# A nanobody against a Bacillaceae nucleotidyltransferase

The nanobody covers a surface made of two pieces of its target, a nucleotidyltransferase from the Bacillaceae (possibly a single domain of the protein). One is a helix near the N terminus that mixes charged and aromatic side chains. The other is a loop bearing a tyrosine and a proline, together with the glutamate just before it. All structures and effects on binding described here are computed predictions, and they may be mistaken.

Target sequence: MKNNSVQQPNLASSDRNDILAYLKHIIKDELKENACNVYLFGSWARNEEKRTSDIDIAIDSKNILSEKCWVEISERIEESYLPYRVDIINLSNTSEAIKEKVMKEGILWKD

Starting nanobody: QVQLQESGGGSVQAGGSLRLSCVASGSPFRLFLMDWYRQAPGKQRELVAGIIRAGYTKYGDFVKGRFTISRDNAKNTVYLQMDSLKPEDTAVYYCAALLILEGSDAEPYWGHGTQVTVSS

In silico complex, binder last:
């Protein structure tokens, strides 16, 4: 077995789709009882991500999500196999620039 | 339809070894993630080990280097080599998989479990 102290191998483009499918699964599972839209945006949505790029996620909920819900999503992602930081924002409580970015390039993951 | 089948469970004395296998079969899929969980009587199910297609692995804290997970993608099979077994490792061991189906959706599946019993 390989030693995890060694740098992880570079992920191919097929691996990016697997990583995104896995992240999507985590988020949809945690939010399955919530009326909200979830978007992938940023470099990963544009297919321009680098090895160190964060995965950017926006959640647009009609009802306020509880603090427990936000914490549980974050914890599940932190304890996952994902080798990337995931930046999750509340779309209703963010800058106009970010709202415009999500509307322009966002890929819908959940509605 | 997709099926997960565990095998390799059984009884051993403390200090012994077992090798568990989990085979995924059925409709076309890619095996992205496979985890081993265990559940002892009266306890909650806990993660033992997992591996994703890219080769990243994870182990429960209690494993402490005694177990090794590996995969054979050609056979859609994941193995758990369990060495230096302790009575505390006695549990039903379940495989759980995340399969990527056509259309890029990921779906979770669970096996039926295999008993591991470690006697002192």

Residues are numbered sequentially along each chain, not by an antibody scheme. At the start, the binder's CDR1 spans the helix and the loop, reaching the target's D18, Y22 and Y81. CDR2 lies on the loop side, at E79, Y81 and P83, while CDR3 follows the helix past D18, Y22 and H25. Every change is made in the binder, and each mutant is compared with the baseline, the best design up to that point.

## Around the target's D18

I100T, in CDR3, reduces predicted binding. The binder's I100 packs against the target's D18, whereas the threonine mutant has no reliable modelled pose. Threonine keeps the branched shape but is shorter and more polar, so the position probably benefits more from nonpolar bulk than from a hydroxyl near the aspartate.

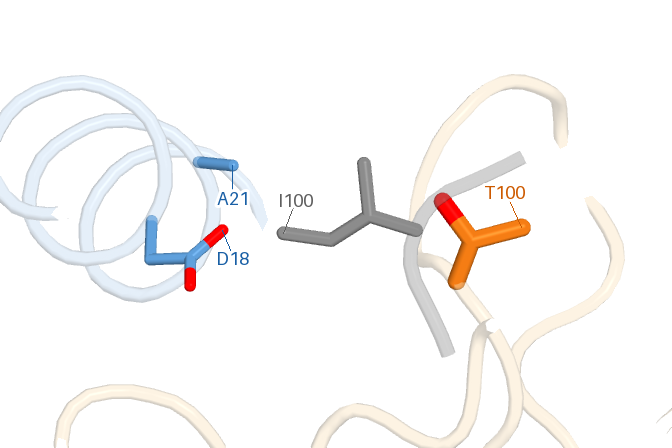
I100T beside the target's D18 and A21, with the old side chain in gray, the new one in orange and target residues in blue. Each close-up shows one of several predicted models, with close polar atoms joined by dashes; some don't hold up in repeat predictions, and the text doesn't count them.

R30K, in CDR1, gives a poorer predicted binder. Both the original arginine and the lysine form a salt bridge with the target's D18, so the contacts alone do not explain the difference. Arginine's flat guanidinium group can meet a carboxylate over a broader front than lysine's amine, which may matter here.

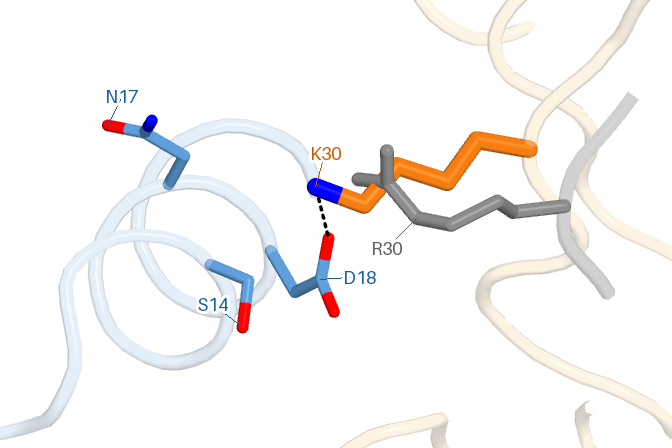
R30K with the target's S14, N17 and D18.

## The aromatic patch at Y22 and Y81, and its rim

With Y56K+K58Y in CDR2, predicted binding is greatly reduced. In the baseline, the binder's Y56 packs on the target's P83, while K58 lies against Y81 and hydrogen bonds to the backbone of E79. The double mutant cannot be placed with confidence. A rigid ring at position 58 would struggle to copy lysine, whose flexible chain can rest on an aromatic face and still deliver a hydrogen bond beyond it, but this mutant cannot separate the two changes.

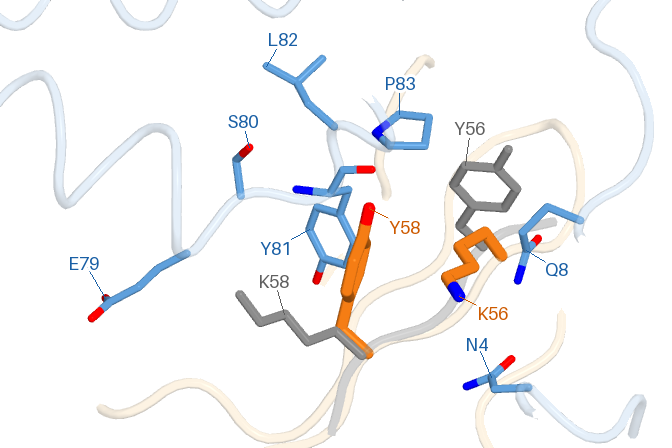
Y56K+K58Y laid onto the baseline's pose, near the target's E79, S80, Y81 and P83.

Y56K alone leaves predicted binding essentially unchanged. The packing on the target's P83 gives way to glancing contact with S80, Y81 and L82, and the binder's D35 no longer packs on Y81. Position 56 thus appears not to need its ring, which points to K58Y, alone or in combination, as the source of the previous loss. The starting design remains the baseline.

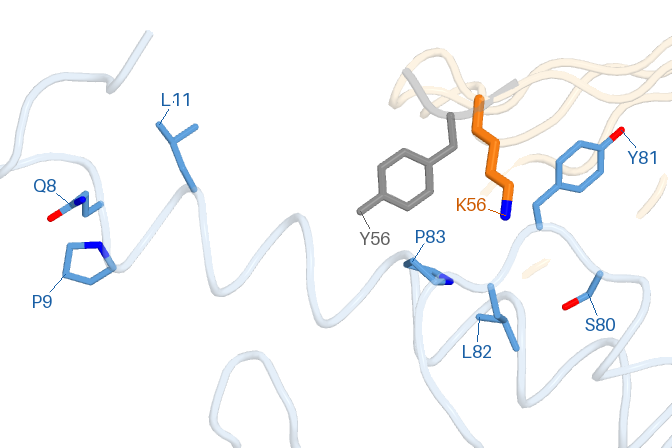
Y56K with the target's S80, Y81, L82 and P83.

The mutant F32R+I52V is a much poorer predicted binder. The binder's F32, in CDR1, normally packs on the target's D18 and Y22, and I52, in CDR2, on Y81. No dependable pose emerges once both are replaced. Arginine brings a charge to a spot occupied by a nonpolar ring, and valine shortens the reach toward Y81. Either could be responsible.

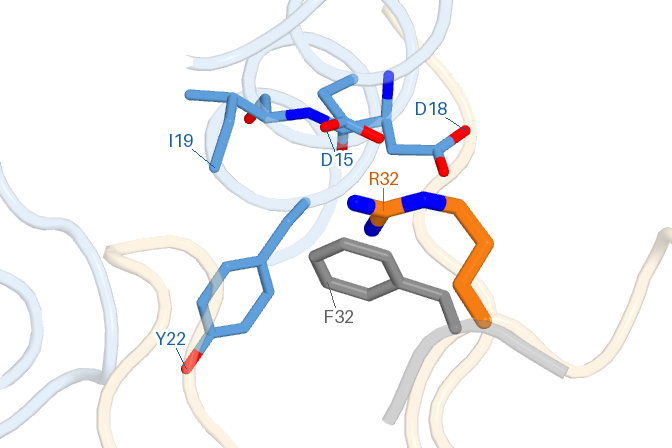
F32R from the double mutant, laid onto the baseline's pose near the target's D15, D18, I19 and Y22.

F32Y sharply reduces predicted binding. Only a hydroxyl is added to the ring that packs on the target's D18 and Y22, yet the model no longer settles on a pose. A likely reading is that the ring fits snugly against the helix, with neither room nor a hydrogen-bonding partner for an oxygen at its tip.

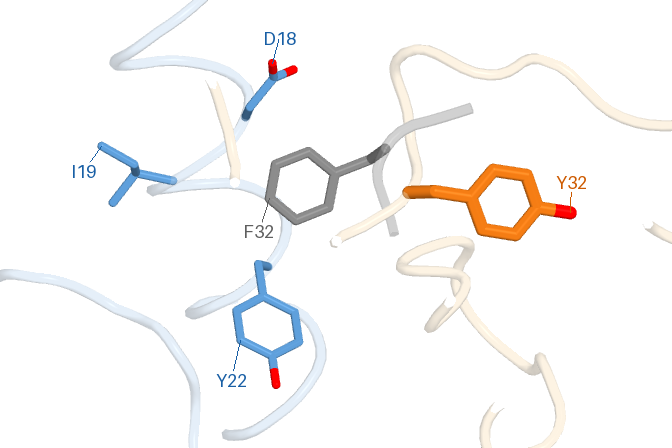
F32Y against the target's D18, I19 and Y22.

Predicted binding is also far lower for R30K+F32L. The baseline's salt bridge from R30 and packing from F32 both involve the target's D18, and the mutant's placement is too uncertain to show whether either survives. Since R30K alone costs less and keeps its salt bridge, F32L probably adds to the damage. Leucine is nonpolar but lacks the broad, flat face that phenylalanine offers to Y22.

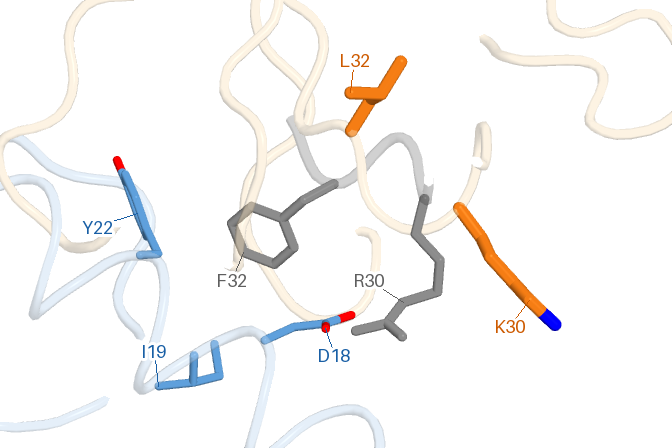
R30K+F32L laid onto the baseline's pose, with the target's D18, I19 and Y22.

F32Y+L98Y yields a far poorer predicted binder, again without a trustworthy pose. The second change puts a larger, polar-tipped ring in place of the CDR3 leucine that packs on the target's Y22 and H25. F32Y is enough by itself to cause a large loss, so all that can be said of L98Y is that it does not rescue it.

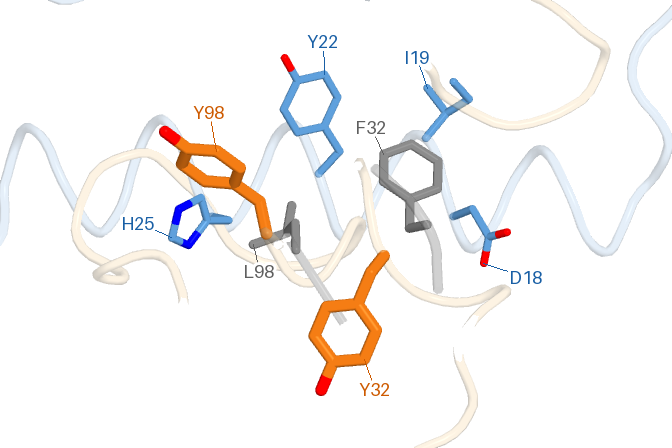
F32Y+L98Y laid onto the baseline's pose, beside the target's D18, I19, Y22 and H25.

For I52L, predicted binding is reduced. The binder's I52 packs on the target's Y81, but the leucine version finds no convincing position on the target. The two side chains are alike in size and hydrophobicity, which suggests that shape matters, specifically isoleucine's branch close to the backbone. The baseline is still the starting sequence.

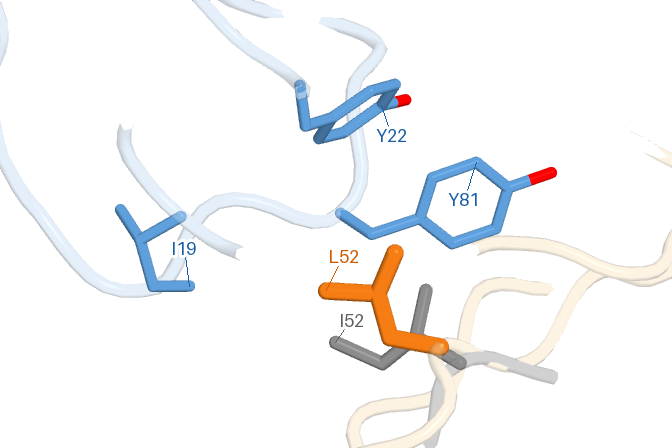
I52L with the target's I19, Y22 and Y81.

## CDR3 beside A21

L101Y+S104G improves predicted binding, and the pair becomes part of the baseline. Neither leucine nor tyrosine at the binder's position 101 makes steady contact with the target. S104 grazes the target's A21, and G104 grazes both A21 and K24. Across the interface, the binder's K58 gains a hydrogen bond to the backbone of S80. Such light local contacts explain little. Glycine may let CDR3 bend closer to the helix, or tyrosine may influence the loop's shape, but neither change is tested alone.

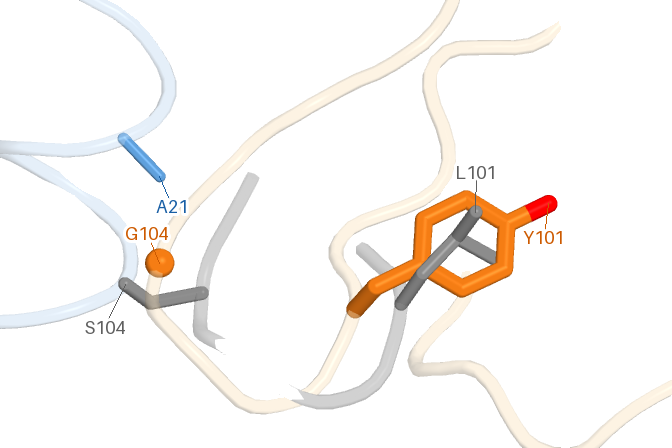
L101Y+S104G near the target's A21.

## CDR2 between the helix and the N-terminal segment

R53S makes the design a much poorer predicted binder. The binder's R53 only skims the target's D18, whereas serine hydrogen bonds to it, and the nanobody shifts. In the new pose I52 packs on the target's Y22, A54 on D15 and Y56 on I19. However, F32 loses its packing on D18 and Y22, and K58 its bond to S80. The new contacts apparently fail to make up for those lost. Arginine may help hold the original pose through its bulk or its attraction to the nearby aspartate.

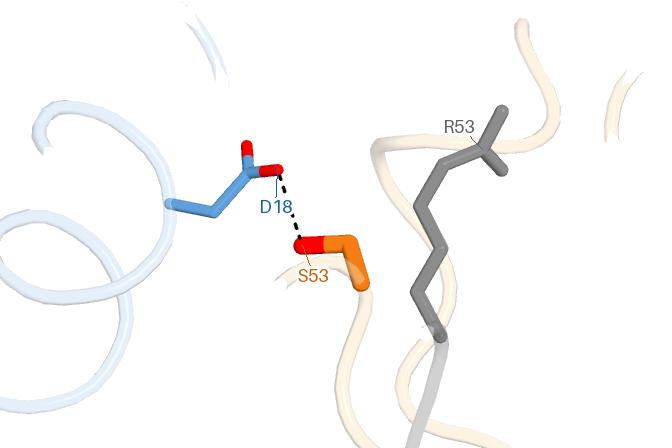
R53S and the target's D18.

G50L+Y56F greatly reduces predicted binding. In the current baseline, the binder's G50 and Y56 each make only faint contact with the target's Y81, and the mutant has no well-defined pose. Given that position 56 tolerated lysine earlier, the likelier problem is leucine crowding the space that glycine leaves beside Y81, though neither change is isolated.

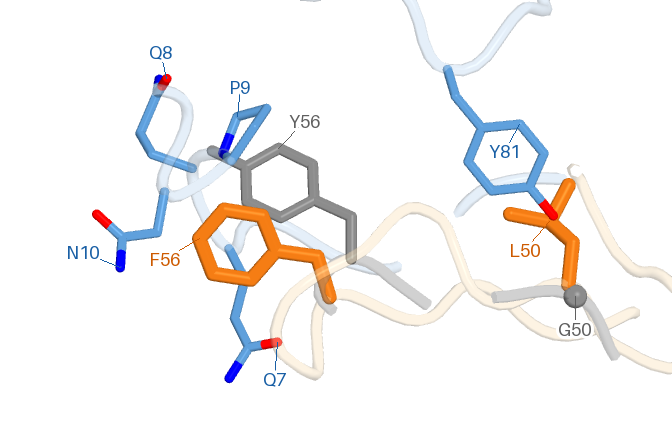
G50L+Y56F laid onto the baseline's pose, with the target's Y81 and the stretch from Q7 to N10.

Under T57H, predicted binding falls a long way. The binder's T57 has no lasting contact with the target, and the histidine mutant cannot be positioned reliably, so the contacts offer no explanation. Threonine favors extended backbone conformations and may support the strand that presents its neighbors, Y56 and K58.

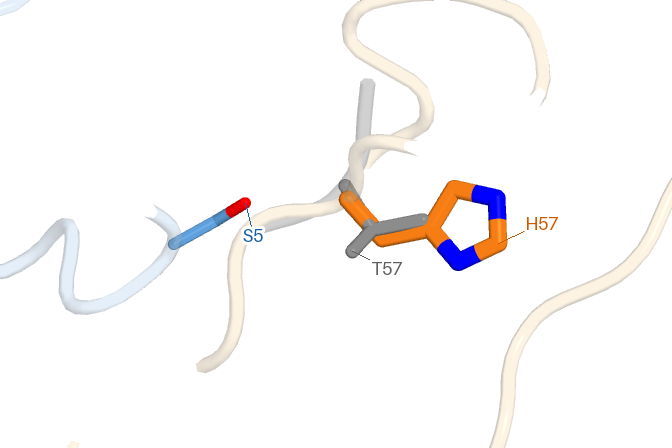
T57H laid onto the baseline's pose, near the target's S5.

Y56I gives a better predicted binder and is carried forward. Where the tyrosine merely brushes the target's Y81, isoleucine packs on P9 in the N-terminal segment, although the binder's A106 loses its packing on A21. A compact nonpolar side chain suits a proline ring, and may settle against it more readily than tyrosine or the charged lysine tried earlier.

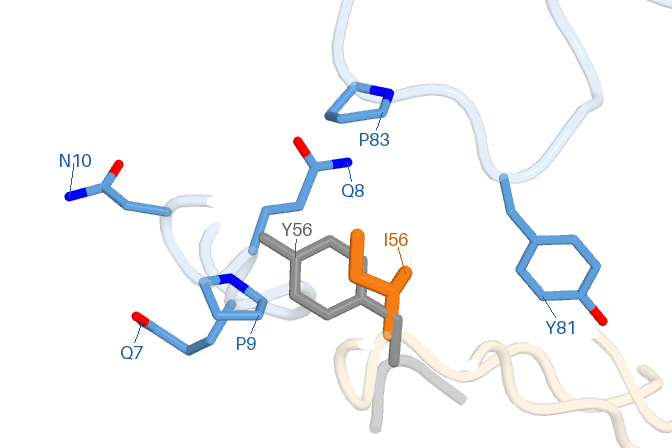
Y56I among the target's Q7, Q8, P9, N10, Y81 and P83.

The A54N mutant is a far poorer predicted binder. In the baseline, the methyl group of the binder's A54 packs on the target's L11, and with asparagine the pose becomes uncertain. A larger, polar amide is plausibly a bad match for a close contact with leucine, which cannot satisfy its hydrogen-bonding groups.

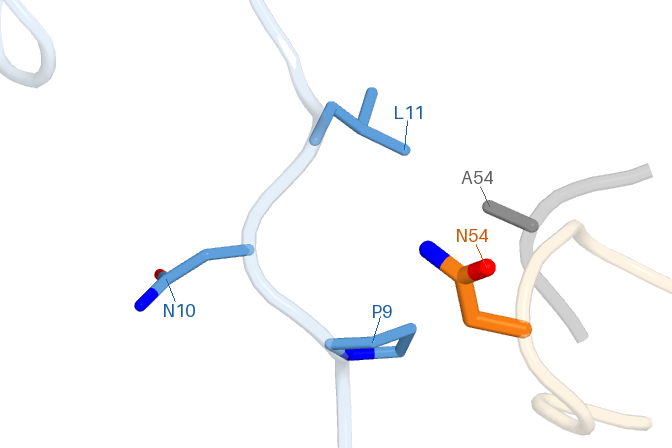
A54N laid onto the baseline's pose, beside the target's P9, N10 and L11.

## Along the helix from K28 to D18

G103S, in CDR3, improves predicted binding and joins the baseline. The binder's G103 has no steady contact, but S103 hydrogen bonds through its backbone to the target's K28. The pose shifts, and the backbones of the binder's E102 and G104 now bond to K24 and H25, respectively. I100 gains packing on the target's Y22 as L33 and L98 lose theirs, and the bond from K58 to S80 disappears. Because the new bonds use the binder's main chain, serine probably acts by favoring a loop shape that presents that chain to the helix.

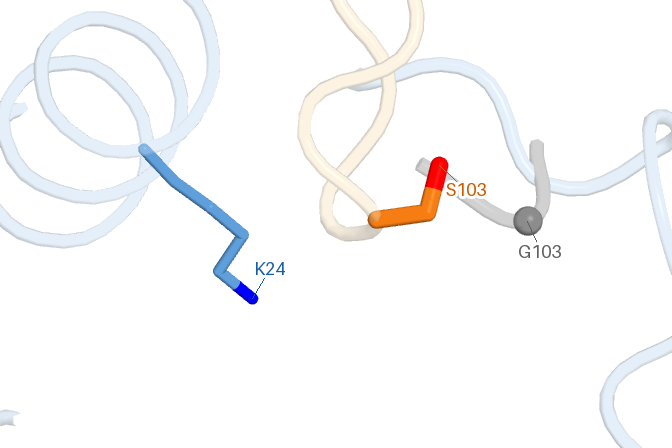
G103S near the target's K24, with the previous binder laid onto the new pose.

R53S, made again on this baseline, strongly reduces predicted binding. As before, serine replaces a marginal contact with the target's D18 by a hydrogen bond, and the pose moves, this time bringing the binder's I56 against Y81. These gains do not account for the loss. The same outcome in two backgrounds suggests that R53 contributes more than its light contact implies, and it is retained.

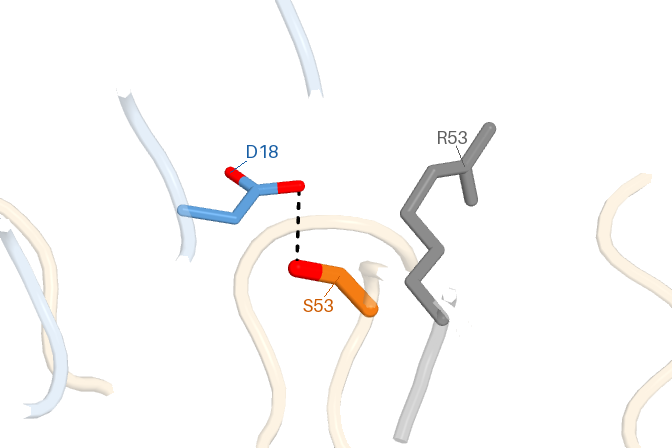
R53S in the later baseline, with the target's D18.

## The interface as a whole

The best design carries Y56I+L101Y+G103S+S104G. It is a far better predicted binder than the starting nanobody, and its interface is modelled with confidence.

Final nanobody: QVQLQESGGGSVQAGGSLRLSCVASGSPFRLFLMDWYRQAPGKQRELVAGIIRAGITKYGDFVKGRFTISRDNAKNTVYLQMDSLKPEDTAVYYCAALLIYESGDAEPYWGHGTQVTVSS

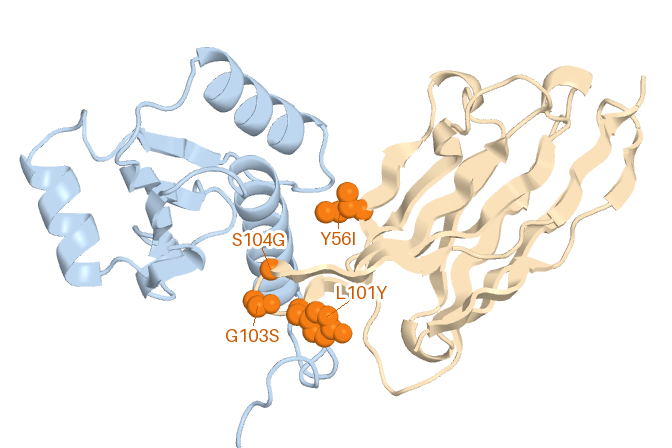
The final complex, with the target in pale blue, the binder in pale orange and the side chains that differ from the start as orange spheres.

On the target's helix, the predictions favor arginine at binder position 30 for the salt bridge to D18, and phenylalanine at 32 to pack on D18 and Y22. Position 100 does better with isoleucine than threonine, and in the final pose it rests on A21 and Y22. Farther along, they favor a CDR3 whose backbone at E102, S103 and G104 bonds to the target's K24, K28 and H25, with the small A106 packed on H25.

On the loop side, the target's Y81 is the hub. The binder's L33, I52 and K58 pack on it, D35 hydrogen bonds to it, and K58 also reaches the backbone of E79. Isoleucine is preferred to leucine at 52, and to tyrosine at 56, where it finally packs on the target's P83.

The predictions argue against a hydroxyl on the ring at binder position 32, lysine at 30, serine at 53, asparagine at 54 and histidine at 57. Bulk at 50, tyrosine at 58 and nonaromatic residues at 32 are also suspect, though seen only in double mutants. Overall, they favor keeping the close fit around the target's D18, Y22 and Y81 intact, and seeking gains at its edges, at position 56 and the tip of CDR3.